# Refining a Minibinder for a DUF952 Protein from Brevundimonas

The target is a DUF952 domain-containing protein from the bacterium Brevundimonas; the chain shown may be only one domain of it.

Target sequence: MLTASEWALAEAAGVYAGSDVDRADGFIHLSTDAQLHETARKYYAGQDGLMILTLDADHPPLKALIRWEPSRGGDLFPHIYGDLRAEWVMAARPASVDPDGRLRIEP

The binder is a small protein with one strand and two helices.

Starting design: VSFRRRLDLFVDLSDPDVLRAFYVLLAADERGGGDSERQRRLRRRLRRLIYRAAERRRRRRRR

Computed backbone of the complex, before any changes:
Amino acid sequence: MLTASEWALAEAAGVYAGSDVDRADGFIHLSTDAQLHETARKYYAGQDGLMILTLDADHPPLKALIRWEPSRGGDLFPHIYGDLRAEWVMAARPASVDPDGRLRIEP
Amino acid sequence: VSFRRRLDLFVDLSDPDVLRAFYVLLAADERGGGDSERQRRLRRRLRRLIYRAAERRRRRRRR
């Protein structure tokens, strides 16, 4: 849990600390291409106003912070143990998930 | 054939704290050197997405 002062310092440094869930878990949740639709269905159903950021996982500073850890069912999911930096972003796409769990991504 | 591994992150722009965080993130990042044309297009797209989300939030508060 960050105080208001700690948030201001993180924002001034140009980083993003993740969602409430990410901060509670201690890492930022990522998805592979193969996992993206299941993640949307399970966790984002019925939500609009989403954005999908695509990151370069081979970028050495980011690669050093990624751990692949099992979720329920044993599949490995990528997690960032650190804050997101803008320089890691390769693409941004608006997105929504309908109530049935289907992901729609705008070009 | 594939030269880069790509991973995706969901961001909820309907959350005002997230919107504010991304405003700050983009402002801080503009001080970085060595911007490519691709990076500049990405920044313009991110700004448009952030402003659009802020406008949608403003409309919902009009009541």

The site centers on the target's strand from L50 to D56, which is mostly greasy but ends in acid. Around it lie the loops G14 to Y16 and I28 to T32, the acidic residue D33, and a second strand from M90 to P94.

In the starting design, the binder's strand runs beside the target's L50 to D56 strand, joined to it by backbone hydrogen bonds. Binder residues L7, L9 and V11 point greasy side chains at the target. Helix 1 covers the target's Y16 and A86, while helix 2 lies over M51 and A92.

Every structure here is modelled, and each effect on binding is a computed judgement from how a structure prediction model rates the interface; nothing was measured. Edits are kept only when they beat the best design so far. Each heading is a chance to guess.

## L13D + R31W

This design is predicted to weaken binding severely. In the best design so far, L13 sits in the loop after the binder's strand, touching the target's M51 and sharing a backbone hydrogen bond with G49. R31, in the loop between the helices, touches nothing steadily. The model finds no dependable pose for the edited binder, so its new contacts can't be read. A likely factor is D13, which puts a charge where a greasy side chain met M51.

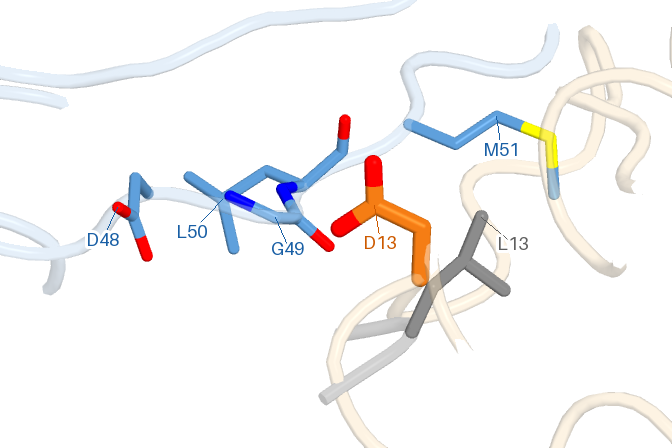
L13D laid onto the earlier design's pose, with the old side chain gray, the new one orange, and target residues D48, G49, L50 and M51 blue. The close-ups each come from a single predicted structure, whose polar contacts are dashed; some don't hold up in repeat predictions, and the text doesn't count them.

## L7F + R20H

Predicted affinity is lower. L7, on the binder's strand, nestles among the target's L30, T32, A57, W68 and P78. F7 keeps all of these, adds I66, and holds the backbone hydrogen bond with L55. On helix 1, R20 had no steady contact, and H20 only grazes W7 of the target. The contacts don't explain the loss; perhaps the bulkier ring fits less comfortably.

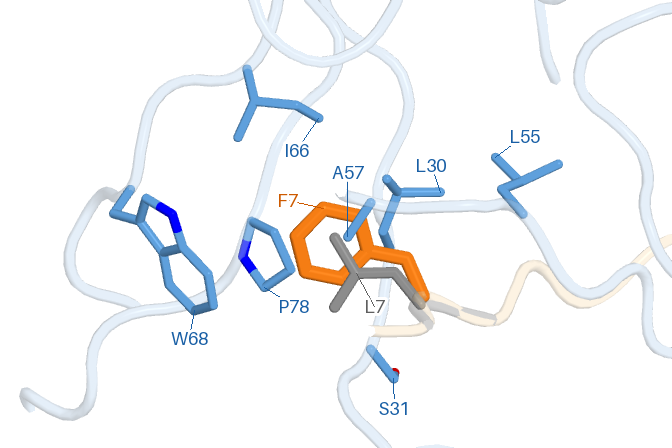
L7F beside target residues L30, S31, L55, A57, I66, W68 and P78.

## S14N + Y51R

This one is predicted to bind about as well as the best design so far, so it isn't carried forward. S14, in the loop after the strand, merely brushes the target's G49, whereas the side chain of N14 hydrogen-bonds to the backbone of D48. Residue 51, late in helix 2, has no steady contact before or after. Elsewhere, R4 loses its packing against D56. The new polar contact may simply be worth little at this edge.

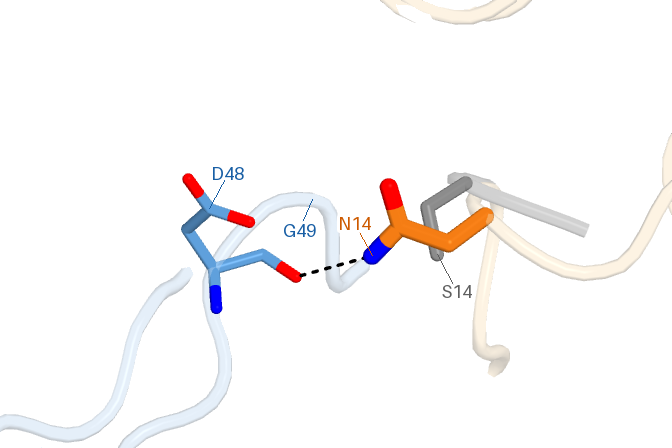
S14N beside target residues D48 and G49.

## R20L + L46A

The pair is predicted to destabilize the complex by a large margin. L46, on helix 2, rests against the target's M51 and A92; R20, on helix 1, has no steady contact. No reliable pose emerges for the edited binder, so neither change can be followed at the interface. Alanine offers much less greasy surface than leucine, which may contribute, but the edits aren't separated.

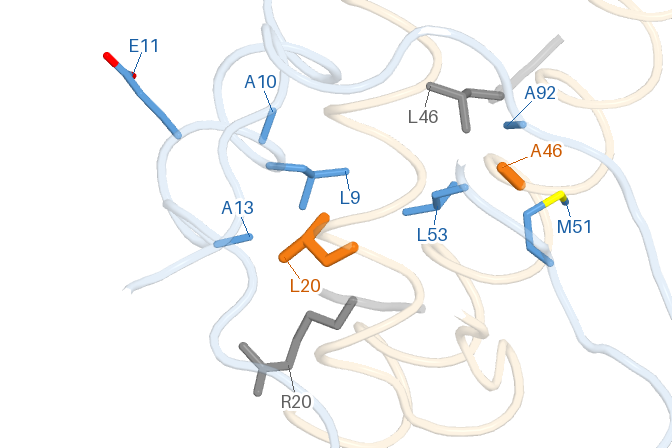
R20L and L46A, with target residues L9, A10, E11, A13, M51, L53 and A92.

## D8L + L25M

Here the design comes out ahead in the prediction, and both edits are carried forward. D8, on the binder's strand, makes a salt bridge with the target's R93 and a hydrogen bond to T54, but it also sits near D33, another negative charge. L8 gives up those polar links and lies against D33, L36, I52 and T54, keeping its backbone hydrogen bond with S31. On helix 1, M25 touches the same G14, V15 and A86 as L25 did. Removing the clash of charges with D33 while adding greasy contact may explain the gain, though the edits were made together.

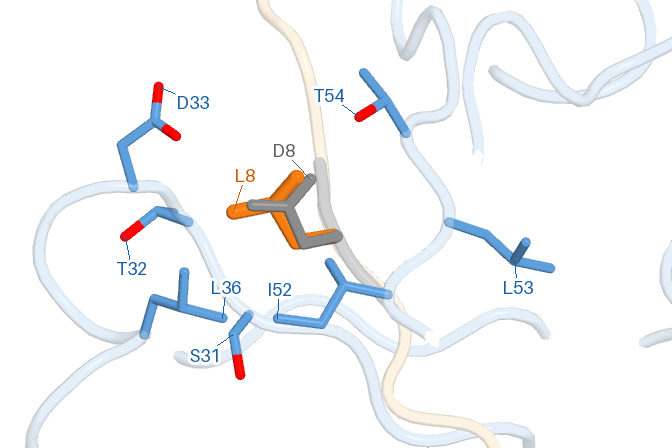
D8L beside target residues S31, T32, D33, L36, I52, L53 and T54.

## V11W + V24F

Predicted affinity is far lower. V11, on the binder's strand, presses on the target's M51 and L53 and pairs with M51 through the backbone. V24, on helix 1, just grazes A13. Both edits bring in large aromatic rings, and the model can't place the result with confidence. W11 may be too big for its spot between the two chains, but V24F could share the blame.

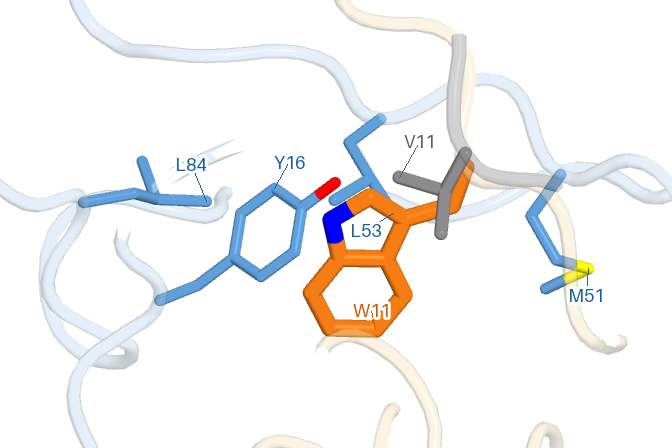
V11W beside target residues Y16, M51, L53 and L84.

## R45K + L49F

This design comes out behind in the prediction. Both residues sit on helix 2. K45 keeps R45's side-chain hydrogen bonds to the backbone of the target's A92 and P107. F49 stays on M51 and P94 and reaches G49 and L50, but leaves A92. Meanwhile V11 and F22 lose their contact with M51. The larger ring may disturb its greasy neighbors, although the pair leaves this unproven.

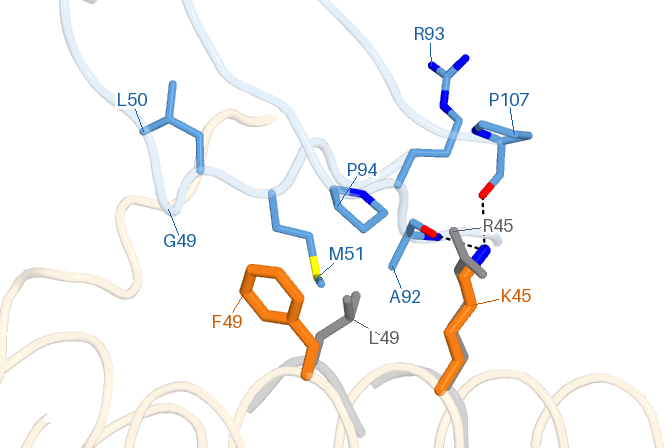
R45K and L49F, with target residues G49, L50, M51, A92, R93, P94 and P107.

## A21Y + L49E

The pair is predicted to weaken binding. On helix 1, A21 touches only the target's Y16; Y21 spreads over G14, V15, Y16, L84, R85 and A86, and its side chain hydrogen-bonds to the backbone of R85 and A86. On helix 2, E49 keeps M51 and P94 but loses A92 and comes near E106, a like charge. That repulsion may outweigh the richer contacts at position 21, whose own value remains untested.

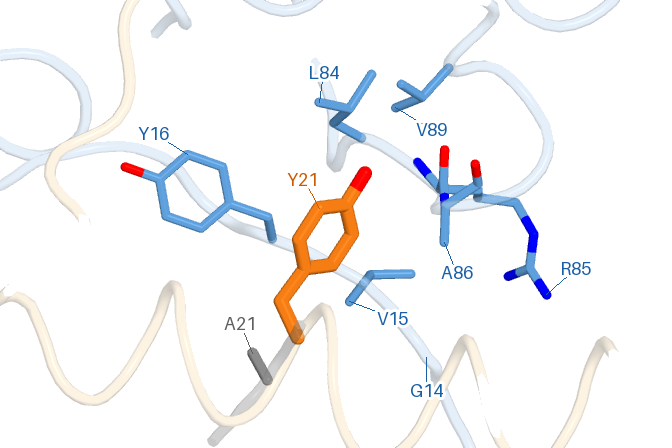
A21Y, with the old binder laid onto the new pose, beside target residues G14, V15, Y16, L84, R85, A86 and V89.

## L7F + L42F

Predicted affinity drops again. F7 gains the target's I66 but this time loses T32, while its backbone hydrogen bond with L55 stays. On helix 2, L42 touches V89, M90 and A91, and F42 adds A92. That gain is offset, since L46 lets go of A92 and V18 lets go of Y16. The larger rings may push neighboring residues off their contacts.

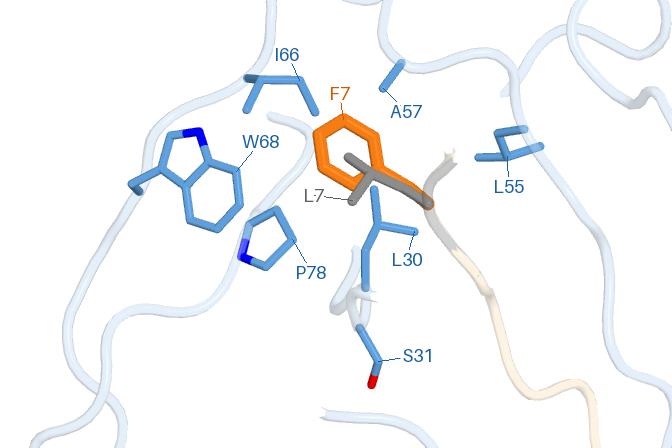
L7F, here paired with L42F, beside target residues L30, S31, L55, A57, I66, W68 and P78.

## L42Y + L46F

The edited binder is predicted to form a less stable complex. Y42 meets the same target residues as L42: V89, M90 and A91. F46 keeps M51 and A92 and adds L53 and V89. M25 gains Y16, while F22 loses M51. Taken at face value, most of these changes look favorable, so the contacts don't account for the result.

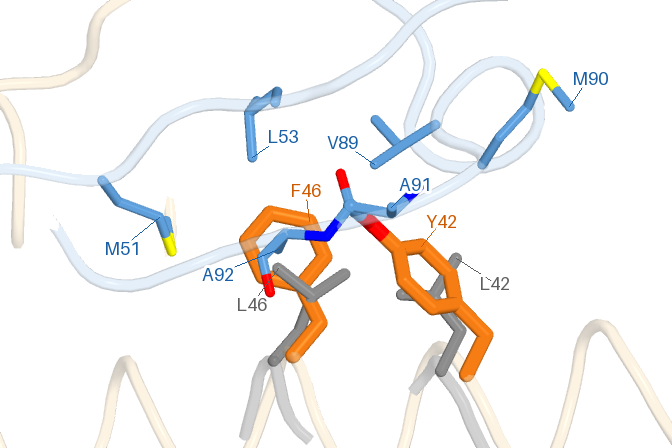
L42Y and L46F, with target residues M51, L53, V89, M90, A91 and A92.

## L7A + M25N

This pair is predicted to weaken binding, and the whole pose shifts. A7 keeps its backbone hydrogen bond with the target's L55, but its side chain touches only L30, having left T32, A57, W68 and P78. On helix 1, N25 stays near G14 and A86, loses V15 and picks up A13. The likeliest cost is the greasy surface missing at position 7, though the polar N25 may add to it.

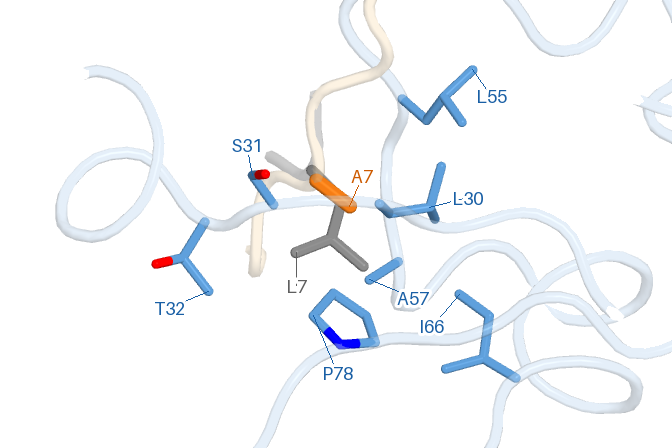
L7A beside target residues L30, S31, T32, L55, A57, I66 and P78.

## R4E + L46A

The design falls behind in the prediction. R4, in the loop before the binder's strand, forms a salt bridge with the target's D56 and rests on D58. E4 reverses the charge, loses both and only skims A57 and W68. On helix 2, A46 loses A92 and scarcely reaches M51. R5 does gain a salt bridge with D58. A negative charge near two aspartates is a plausible handicap, as is the shortened side chain at 46.

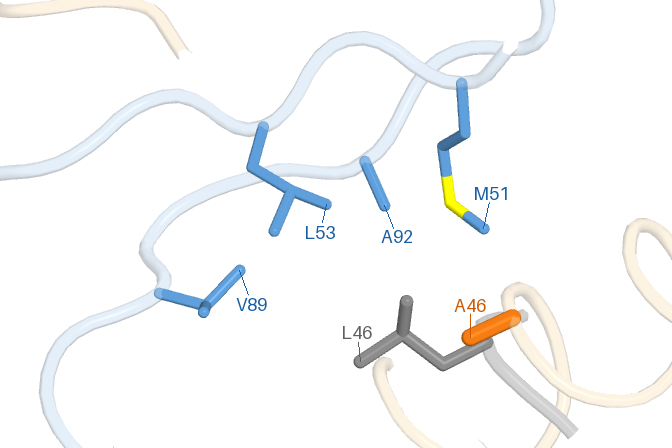
L46A beside target residues M51, L53, V89 and A92.

## R5Y + V11Y

The complex is predicted to be strongly destabilized. R5 leads into the binder's strand, and its backbone hydrogen-bonds with the target's A57 and to D58. V11 sits further along, against M51 and L53. No trustworthy pose is found with both tyrosines in place. As with W11, a large ring at position 11 may be hard to fit, but R5Y could matter too.

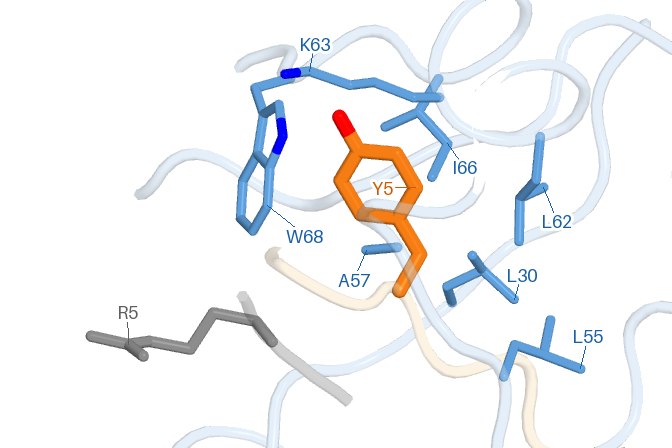
R5Y laid onto the earlier design's pose, beside target residues L30, L55, A57, L62, K63, I66 and W68.

## R4K + R45M

Predicted affinity is lower here as well. K4 keeps the positive charge but makes no steady contact, so the salt bridge with the target's D56 is gone, as it was with E4. On helix 2, M45 touches A92 but can't replace the side-chain hydrogen bonds that R45 made to the backbone of A92 and P107. The loss of these polar links may explain the result, without showing which matters more.

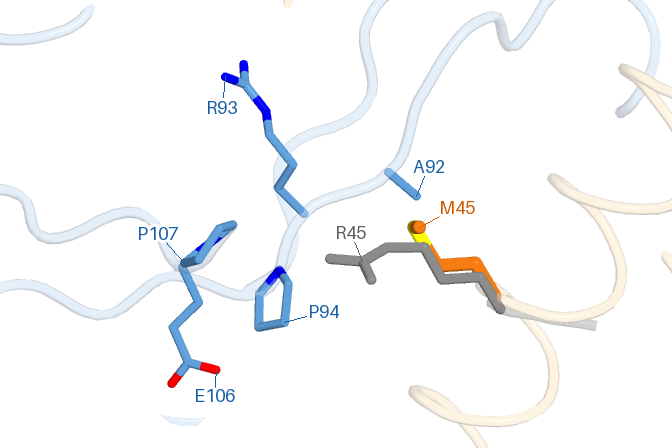
R45M beside target residues A92, R93, P94, E106 and P107.

## F22L + L42F

This design is predicted to bind less well. F22, on helix 1, covers the target's Y16, M51, L53 and L84; L22 retains only Y16. On helix 2, F42 trades M90 for A92, while L46 loses A92 and M25 loses G14. The smaller side chain at position 22 probably leaves greasy target surface uncovered, with F42 as a second possible cause.

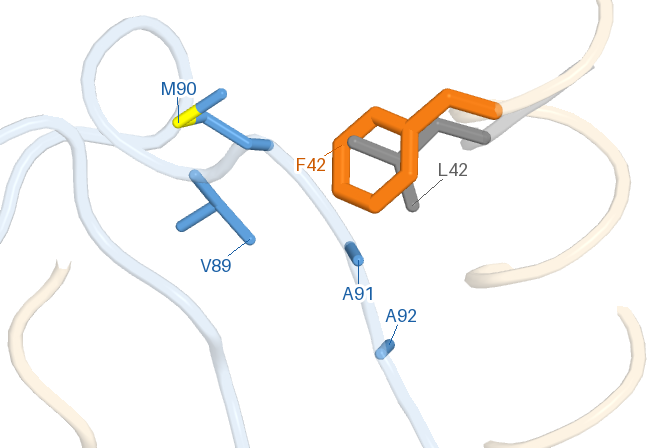
L42F beside target residues V89, M90, A91 and A92.

## F10I + L42A

The prediction puts this design ahead, and both edits join the best design so far. On the binder's strand, I10 keeps the target's L36, T39, Y44 and I52 but gives up A40 and L103. On helix 2, A42 still meets V89 and M90, though not A91. Nearby, R38 and Q39 now touch M90, and the side chain of Q39 hydrogen-bonds to the backbone of E87. R45 loses its hydrogen bond to A92. The smaller residue at 42 may let its helix neighbors approach, but F10I isn't isolated.

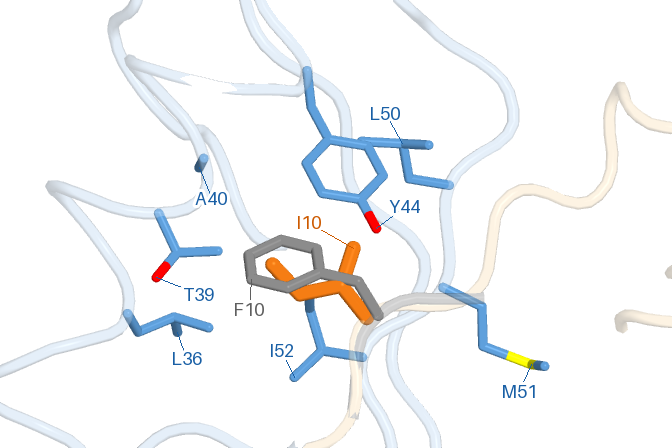
F10I beside target residues L36, T39, A40, Y44, L50, M51 and I52.

## V1Q + R6E

The pair is predicted to strengthen binding, and both edits are carried forward. Residue 1, at the binder's loose start, has no steady contact either way. R6, on the strand, forms a salt bridge with the target's D33, touches T54 and sits near R93, a like charge. E6 keeps only T54. R38 also gains a side-chain hydrogen bond to the backbone of M90. Relief from the repulsion with R93 may outweigh the lost salt bridge, though this is tentative.

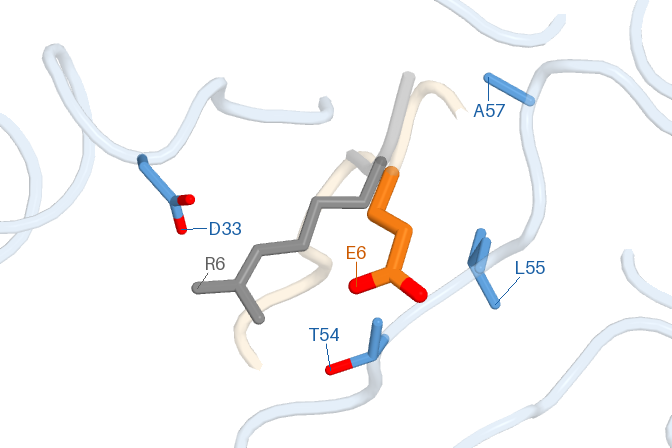
R6E beside target residues D33, T54, L55 and A57.

## V24A + L46M

The model sees no real difference from the best design so far, which stays in place. On helix 1, A24 gains a light contact with the target's E11. On helix 2, M46 keeps M51, adds L53 and V89, and loses A92. Methionine is greasy and similar in size to leucine, which may be why the exchange comes out nearly even.

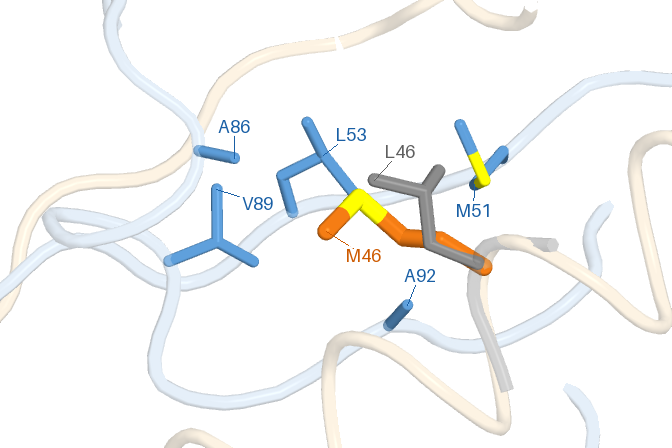
L46M beside target residues M51, L53, A86, V89 and A92.

## L9Q + D12E

Predicted affinity is lower. L9, on the binder's strand, fills a greasy spot formed by the target's I28, L30 and L53. Q9 keeps the backbone hydrogen bond with L53, but its side chain touches only L30. E12 rests on L50, just as D12 did. The contacts point to the polar side chain at position 9 as the likelier cost.

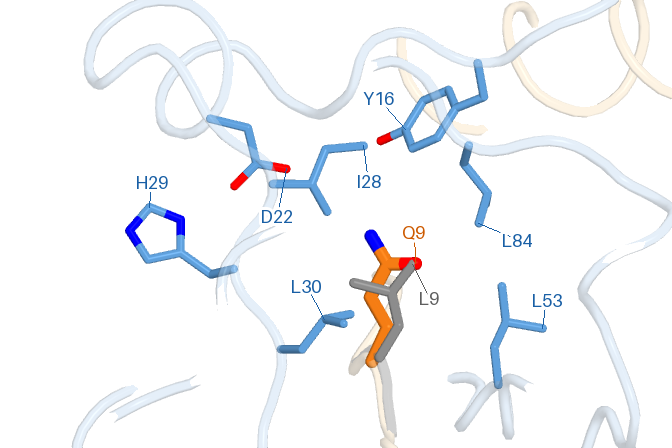
L9Q beside target residues Y16, D22, I28, H29, L30, L53 and L84.

## The best design overall

The best design carries V1Q + R6E + D8L + F10I + L25M + L42A. It is predicted to bind far more strongly than the starting design, and the model is confident in its interface.

Final design: QSFRRELLLIVDLSDPDVLRAFYVMLAADERGGGDSERQRRARRRLRRLIYRAAERRRRRRRR

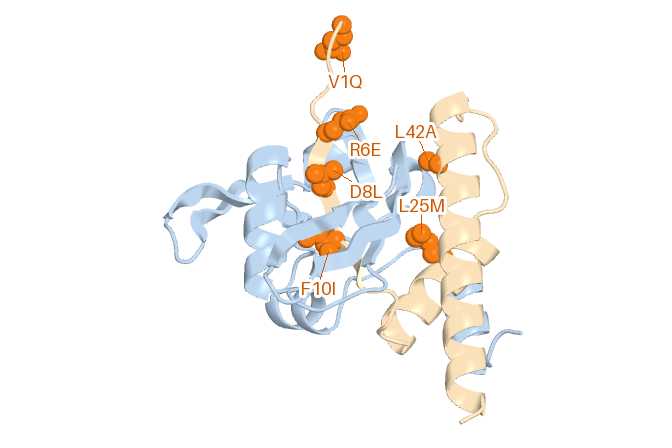
The whole final complex, with the target pale blue, the binder pale orange, and the side chains that differ from the start shown as orange spheres.

## What this target wants from a binder

The predictions favor a greasy binder strand laid along the target's L50 to D56. Leucine suits positions 7 and 9: phenylalanine or alanine at 7, and glutamine at 9, all came out behind. Position 8 favors leucine over aspartate beside D33, and position 10 seems to accept isoleucine. Position 11 is best left as valine, since both designs with a large aromatic there fell far behind. Position 13 also appears to need its leucine.

On the helices, the predictions favor phenylalanine at 22 over the target's Y16, M51, L53 and L84, and a greasy residue at 25. Leucine or methionine serves at 46, while alanine and phenylalanine there came out behind. Leucine remains the best choice seen at 49, and alanine at 42 looks better than a bulky ring.

Charge needs placing with care. Arginine at 4 suits D56, and neither glutamate nor lysine replaced it well. Arginine at 45 can reach the target's backbone, while glutamate at 6 may sit better than arginine near R93. Avoid acids near the target's own acids, and polar groups against its greasy strand.

Because edits were made in pairs, these lessons are leads rather than proofs, and testing each edit alone would sharpen them.